Biochemist: The target is the Phage-Barnase-EndoU-ColicinE5/D-RelE like nuclease 2 domain-containing protein.

Target sequence: MLFVDYEGRNIRLSEERWKHIQERHPETVGKEKFIEETISMPDFIQEGNKGELIAIRKYKKTPITENKYFVVVYKLQKTDGFLITSYFTRRPSFRRKLIWKK

Starting minibinder: NNNVSSSTQRIVSRNLRKIDRMLDRLERLIEKRARKGGASRRRVQEDIDALAQNLQLAFDALFDDVFDHGATRSQMRELRSQMRQFARLQDRS

In silico complex, binder last:
């Protein structure tokens, strides 16, 4: 699969990686649209410990009633990148360094 | 499982111990929150949220390492036990 991030960069997601994400986060099965929306139109993006981008978007309604945030963690290579993980969460940290906010 | 290198076993064990300490700290923060109100409770909640996000990232990273390079049956049992503990703490967080 191919997604486009908020700055127009191509972000790859292999079938093998997607299978592992779904195994760890079963709530993501069939939820590729949340990945697409969150990576292209995040509410904010945090910096991970090893330079990852952590794109976060709040939703009014999700498959898990209390988990209103969707998180997409990805890493950039030169002009493109790859998705690392994604999951729904109740509340992300609000103390990580921001790379970007809406 | 039977052919896991000693260096891989040491890395996995180190990360399992790190996660164990983070889970203990998360539980202590949840208990601390119960004793707080107002702004103090909100500050403890922020600590809880930050640690829970760090735990989520640490589990995902370790799971990838274990999936790619293997772990002993004992290490896999411990990892699964920690994931169940984390799920219970998230319900309380």
């Amino acid at each position: 699969m191919l997604f486009v991030d908020y700055e127009g960069r191509n972000i790859r997601l292999s079938e093998e990686r997607w299978k592992h994400i779904q195994e760890r986060h079963p709530e993501t099965v069939g939820k590729e649209k949340f990945i697409e929306e969150t990576i292209s139109m995040p509410d904010f993006i945090q910096e991970g410990n090893k330079g990852e981008l952590i794109a976060i978007r709040k939703y009014k309604k999700t498959p898990i009633t209390e988990n209103k945030y969707f998180v997409v963690v990805y890493k950039l290579q030169k002009t493109d990148g790859f998705l690392i993980t994604s999951y729904f969460t109740r509340r992300p940290s609000f103390r990580r360094k921001l790379i970007w906010k809406k | 499982n039977n052919n896991v290198s000693s260096s891989t076993q040491r890395i996995v064990s180190r990360n399992l111990r790190k996660i164990d300490r983070m889970l203990d700290r998360l539980e202590r923060l949840i208990e601390k929150r119960a004793r707080k109100g107002g702004a103090s409770r909100r500050r403890v909640q922020e600590d809880i949220d930050a640690l829970a996000q760090n735990l989520q990232l640490a589990f995902d990273a370790l799971f990838d390492d274990v999936f790619d390079h293997g772990a002993t049956r004992s290490q896999m049992r411990e990892l699964r036990s920690q994931m169940r503990q984390f799920a219970r703490l998230q319900d309380r967080s």

All structures and binding outcomes here are computed, not measured. What does D49E+F63L do to the binder?

Structural biologist: It is expected to hurt badly. In binder helix 2, D49 forms a salt bridge with target R91, and F63 rests against target R24. The variant has no reliably modelled pose, so the longer acid, the missing ring or both could be responsible.

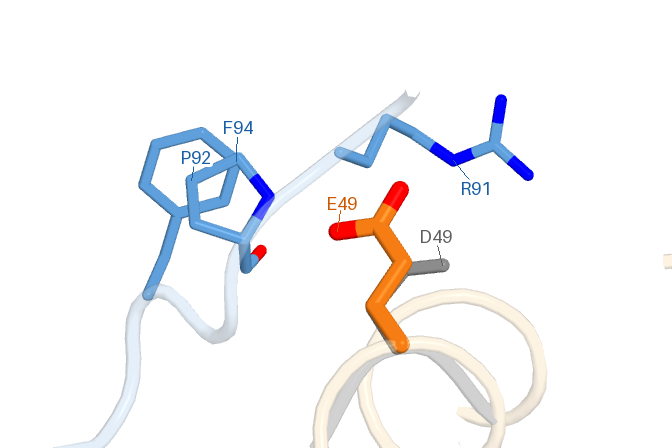
D49E overlaid on the earlier pose near target R91, P92 and F94, with the old side chain gray, the new one orange and target residues blue. These views use one predicted model apiece and draw its polar contacts as dashes; the text follows the consensus of the predictions, so the two can differ.

Biochemist: Again from the start, what about Q45W+D60Q+F67L?

Structural biologist: This too is expected to hurt greatly, leaving the binder's placement uncertain. Binder D60 pairs with target R24 and hydrogen-bonds to target H25 and T85, a network that may need its charge. However, F67 also gives up its ring against target H20, and Q45 gains bulk near target R91.

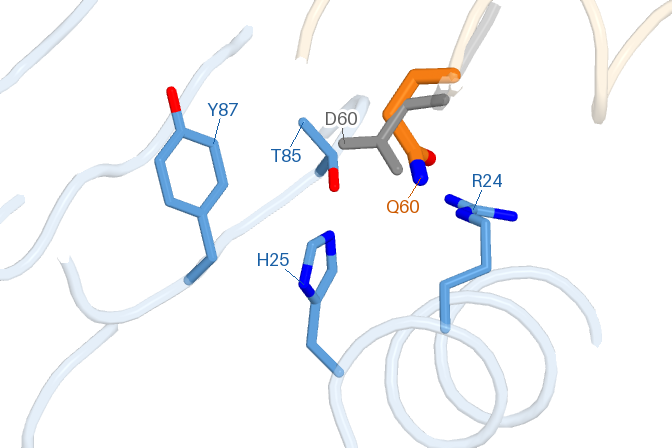
D60Q overlaid on the earlier pose, with target R24, H25, T85 and Y87.

Biochemist: And N54S+Q56H+F67M?

Structural biologist: That is expected to make little difference, so the start remains the working design. Binder S54 loses the hydrogen bond to target R96, H56 still meets target Y87, and M67 touches target E16 as well as H20. New contacts elsewhere, including a salt bridge from binder E46 to target R95, may offset the loss.

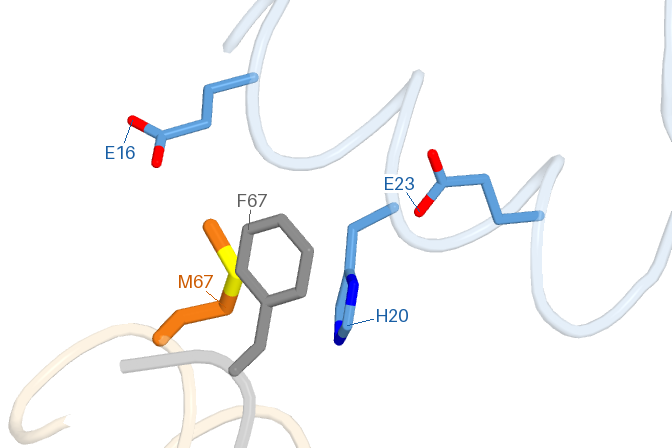
F67M beside target E16, H20 and E23.

Biochemist: How does I11T+L51A+F67K fare?

Structural biologist: It is expected to help, and becomes the working design. Binder K67 keeps the contact with target H20 and adds a salt bridge to target E16, while binder E46 pairs with target R95. Lysine plausibly suits this patch by offering both a hydrocarbon stem and a positive tip. Binder positions 11 and 51 make no lasting target contact, but may still contribute.

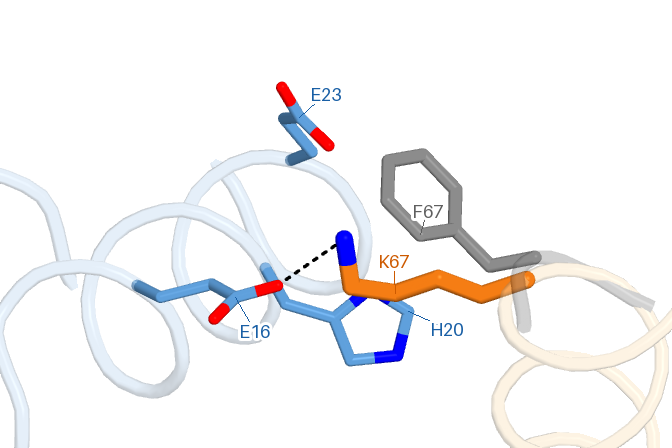
F67K beside target E16, H20 and E23.

Biochemist: On that background, what about D49H+D60N?

Structural biologist: The pair is expected to hurt severely, and no dependable pose emerges. It removes the acids that pair with target R91 and R24, though their separate costs are unclear.

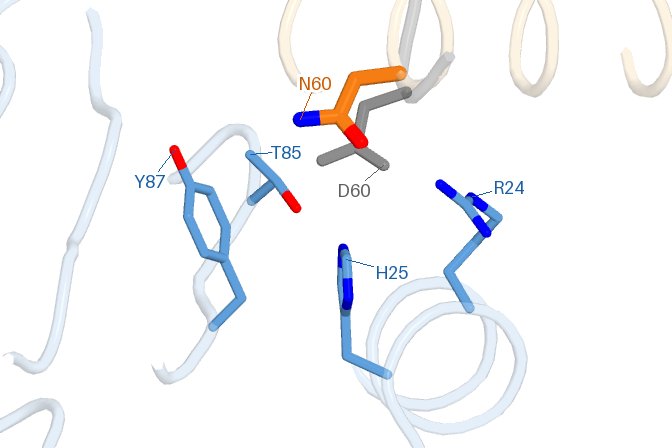
D60N overlaid on the earlier pose, with target R24, H25, T85 and Y87.

Biochemist: Suppose the step is Q45N+D60N+F63W?

Structural biologist: It is also expected to hurt badly, with no trustworthy placement. Binder Q45 only grazes target R91, so suspicion falls on the two partners of target R24: D60 loses its charge and F63 grows larger.

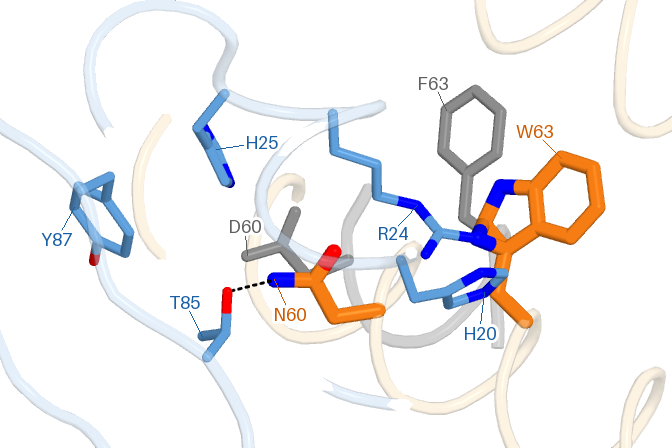
D60N and F63W among target H20, R24, H25, T85 and Y87.

Biochemist: What comes of K67M+Q90L+S93I?

Structural biologist: Together they are expected to hurt greatly, and the pose becomes uncertain. Methionine cannot keep binder K67's salt bridge to target E16, although it is tolerated in the earlier combination. Changing binder Q90, near target R90, and S93, whose backbone bonds to target R91, may add to the cost.

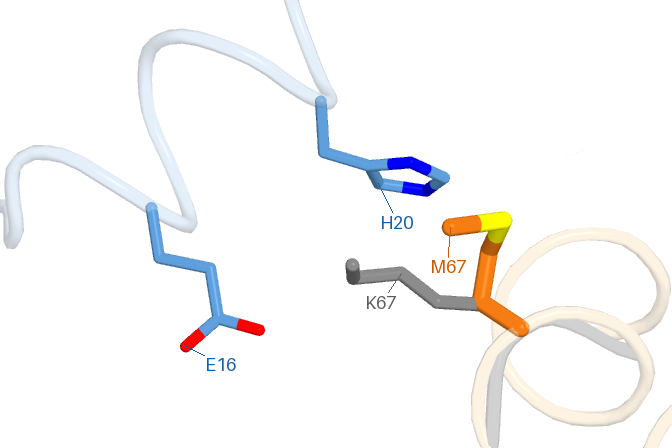
K67M overlaid on the earlier pose, with target E16 and H20.

Biochemist: And M83I+S93I?

Structural biologist: This step is expected to hurt. In binder helix 3, position 83 loses its faint contact with target R24, while I93 keeps the backbone hydrogen bond to target R91. Such small differences do not really explain the result.

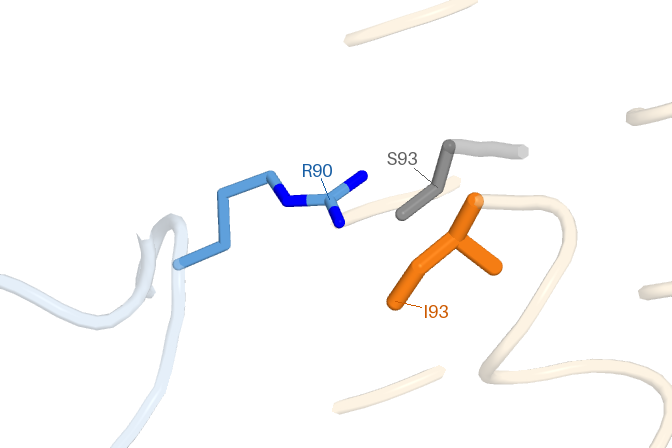
S93I near target R90.

Biochemist: What does D49Q+D91E do?

Structural biologist: It is expected to hurt a great deal, giving no reliable pose. Binder D91 only brushes target R90, and its replacement stays acidic. The likelier cause is that binder Q49 cannot form a salt bridge with target R91.

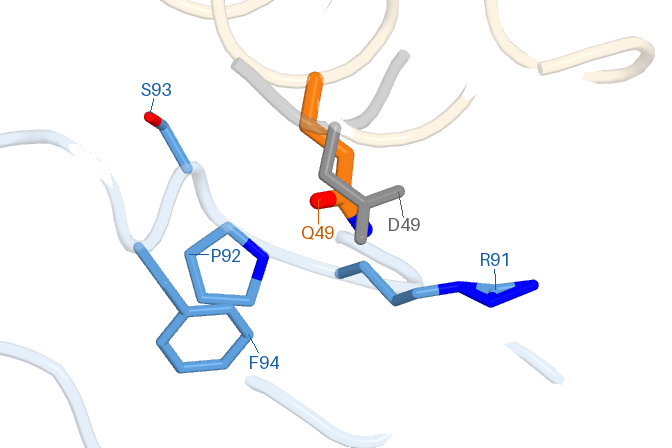
D49Q beside target R91, P92, S93 and F94.

Biochemist: How about D49S+D60N?

Structural biologist: These mutations are expected to hurt severely, again without a convincing pose. Serine and asparagine can hydrogen-bond, but that apparently cannot replace the two charges facing target R91 and R24.

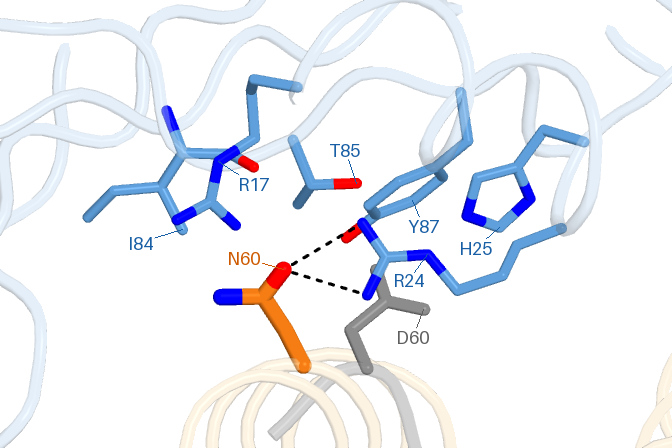
D60N among target R17, R24, H25, I84, T85 and Y87.

Biochemist: What happens with Q45E+M83F?

Structural biologist: It is expected to hurt. Binder F83 sits more firmly against target R24, but E45 still hardly reaches target R91. Binder S93 also loses its backbone bond to target R91, and binder R33 approaches target R90, positive against positive. Those costs may outweigh the added packing.

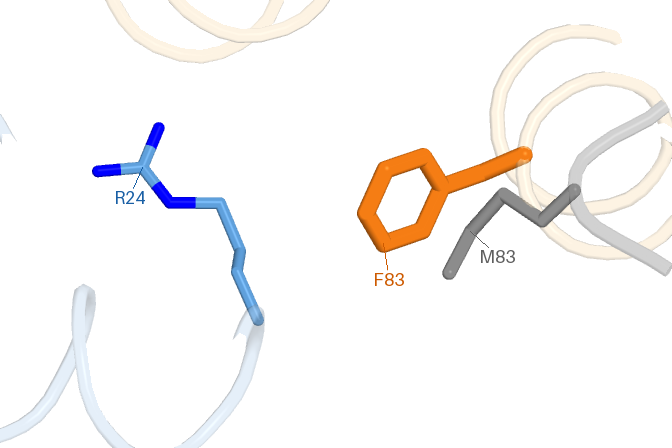
M83F beside target R24.

Biochemist: And D64P+K67E?

Structural biologist: That is expected to hurt badly. Binder position 64 loses its salt bridge to target R17 and hydrogen bond to target H20, and proline may distort the helix. Reversing the charge at binder position 67 breaks the pairing with target E16 and puts an acid near target E23, probably causing repulsion.

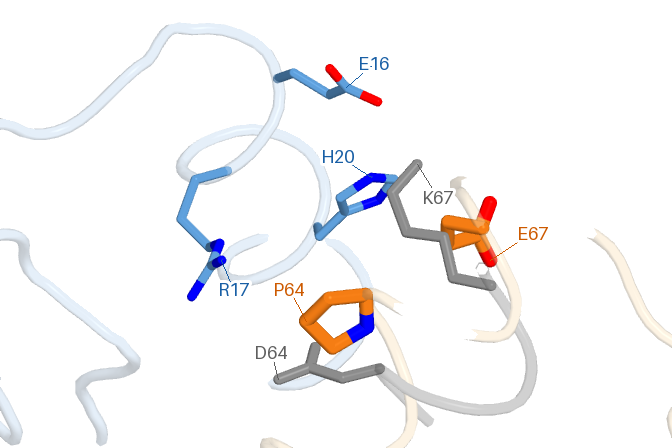
D64P and K67E with target E16, R17 and H20.

Biochemist: What about D64N alone?

Structural biologist: This mutation is expected to help, and joins the working design. Binder N64 gives up the same two bonds, but lies against target R17 and hydrogen-bonds to the backbone of target I84. Unlike a carboxylate, an amide can donate a hydrogen bond, which may improve the fit. Binder F63 also gains contact with target H20 and E23, and binder M83 with target R24.

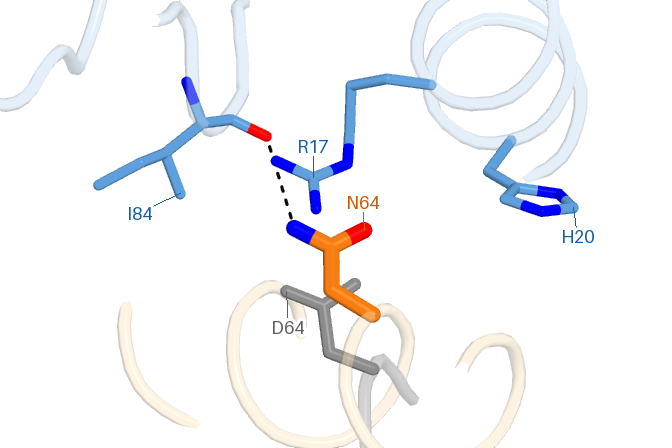
D64N with target R17, H20 and I84.

Biochemist: From there, how does N54S+F63Y+Q90M fare?

Structural biologist: It is expected to hurt greatly, and yields no credible pose. It shortens binder N54, the partner of target R96, and adds a hydroxyl to the ring nestled against target H20, E23 and R24. Binder Q90 has only a marginal contact with target R90, but this step cannot apportion blame.

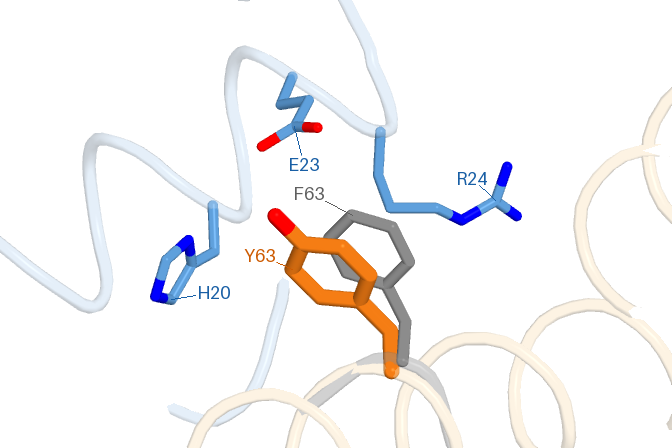
F63Y overlaid on the earlier pose, with target H20, E23 and R24.

Biochemist: And E46D+Q56R+F63L?

Structural biologist: The combination is expected to hurt severely, leaving the placement unresolved. Binder D46 may be too short to pair with target R95, and L63 lacks the ring that covers target R24. Binder R56 replaces a neutral contact on target Y87 with a positive charge, perhaps unwelcome on this arginine-rich surface.

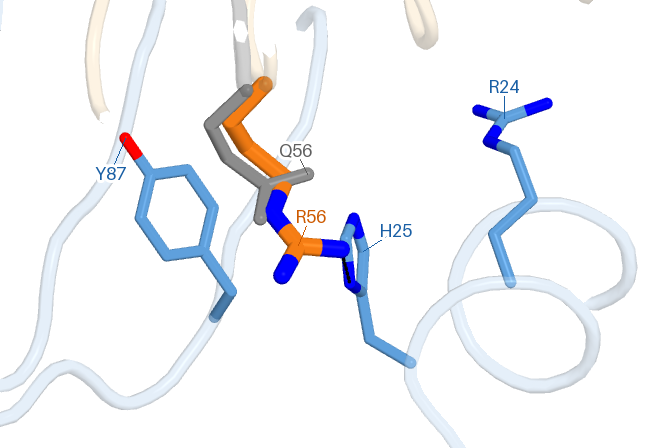
Q56R near target R24, H25 and Y87.

Biochemist: What does N54S do by itself?

Structural biologist: Even alone it is expected to hurt badly, with no dependable pose. Serine probably cannot reach target R96 as asparagine does. Yet it is tolerated alongside Q56H+F67M in the starting design, so its cost seems to depend on the surrounding sequence.

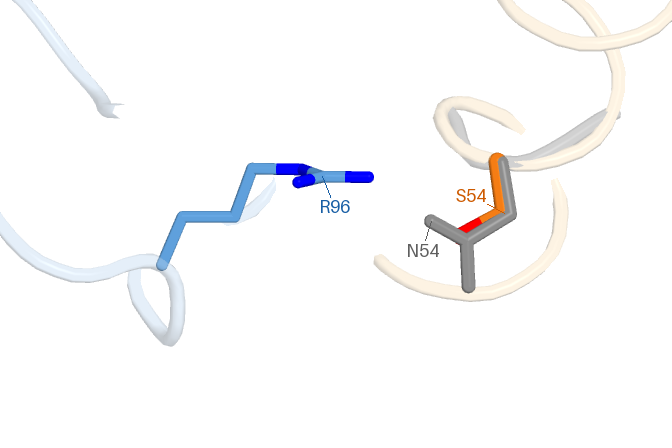
N54S overlaid on the earlier pose, with target R96.

Biochemist: How about F59D?

Structural biologist: It is expected to hurt greatly, and the pose becomes unreliable. Binder F59 only skims target R24, so direct contacts explain little. A small charged residue here may disturb the binder's own packing or helix.

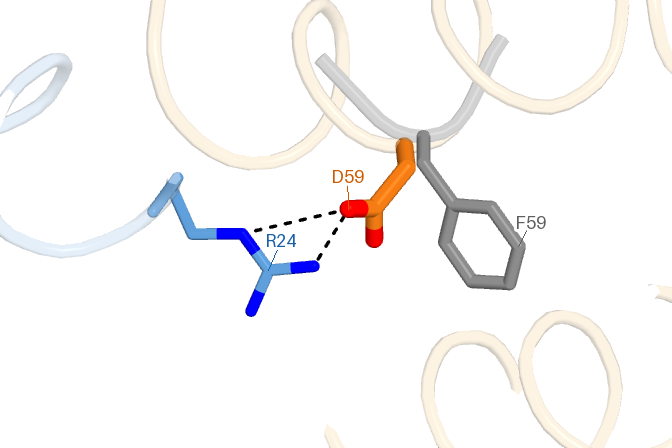
F59D near target R24.

Biochemist: And D47V+F59L?

Structural biologist: The pair is expected to help, and both mutations are kept. Binder V47 gives up a salt bridge with target R95, while neighbouring E46 settles against that arginine. Binder L59 stays hydrophobic and still only skims target R24. The contacts do not clearly explain the gain, and neither mutation can take sole credit.

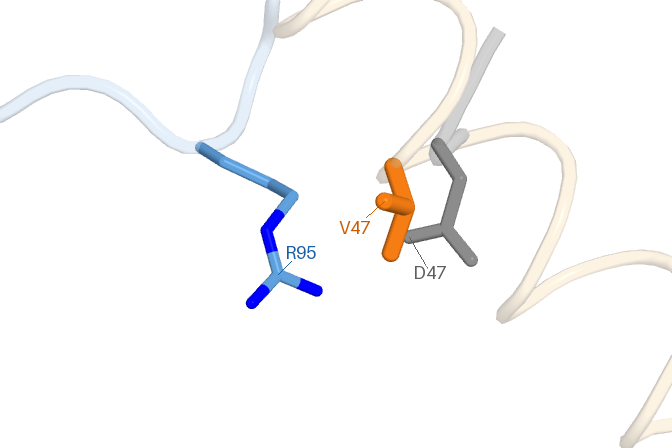
D47V near target R95.

Biochemist: Which design ranks best overall?

Structural biologist: The one carrying I11T+D47V+L51A+F59L+D64N+F67K. It ranks far above the start in predicted binding, with a confidently modelled interface.

Its sequence: NNNVSSSTQRTVSRNLRKIDRMLDRLERLIEKRARKGGASRRRVQEVIDAAAQNLQLALDALFNDVKDHGATRSQMRELRSQMRQFARLQDRS

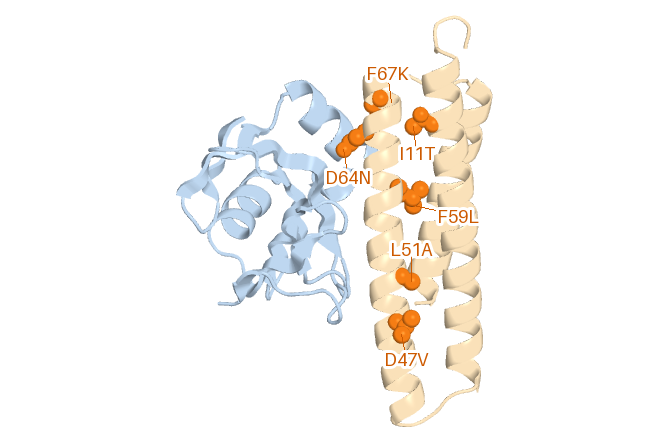
The whole final complex, with the target pale blue, the binder pale orange and side chains that differ from the start as orange spheres.

Biochemist: So what does this target want from a binder?

Structural biologist: The predictions favor an interface carried by binder helix 2, with two well-placed aspartates: D49 against target R91, and D60 against target R24, H25 and T85. They also favor neutral amides, with binder N54 bonding to target R96 and binder N64 to the backbone of target I84. Binder F63 supplies a ring across target H20, E23 and R24. Binder K67 supplies a positive charge for the target's glutamates, pairing with target E23 in the best design.

Binder Q56 rests on target Y87. Binder Q53, L57 and D68 meet target Q46, V73 and R17 respectively, though no step varies those three.

The predictions disfavor an acid at binder position 59, where a hydrophobic residue fares better, and serine at 54 on its own. They also disfavor combinations that replace D49, D60 or F63, or that put proline at 64 and an acid at 67. Despite the target's many arginines, more negative charge is not always favored: the best design has two fewer aspartates than the start.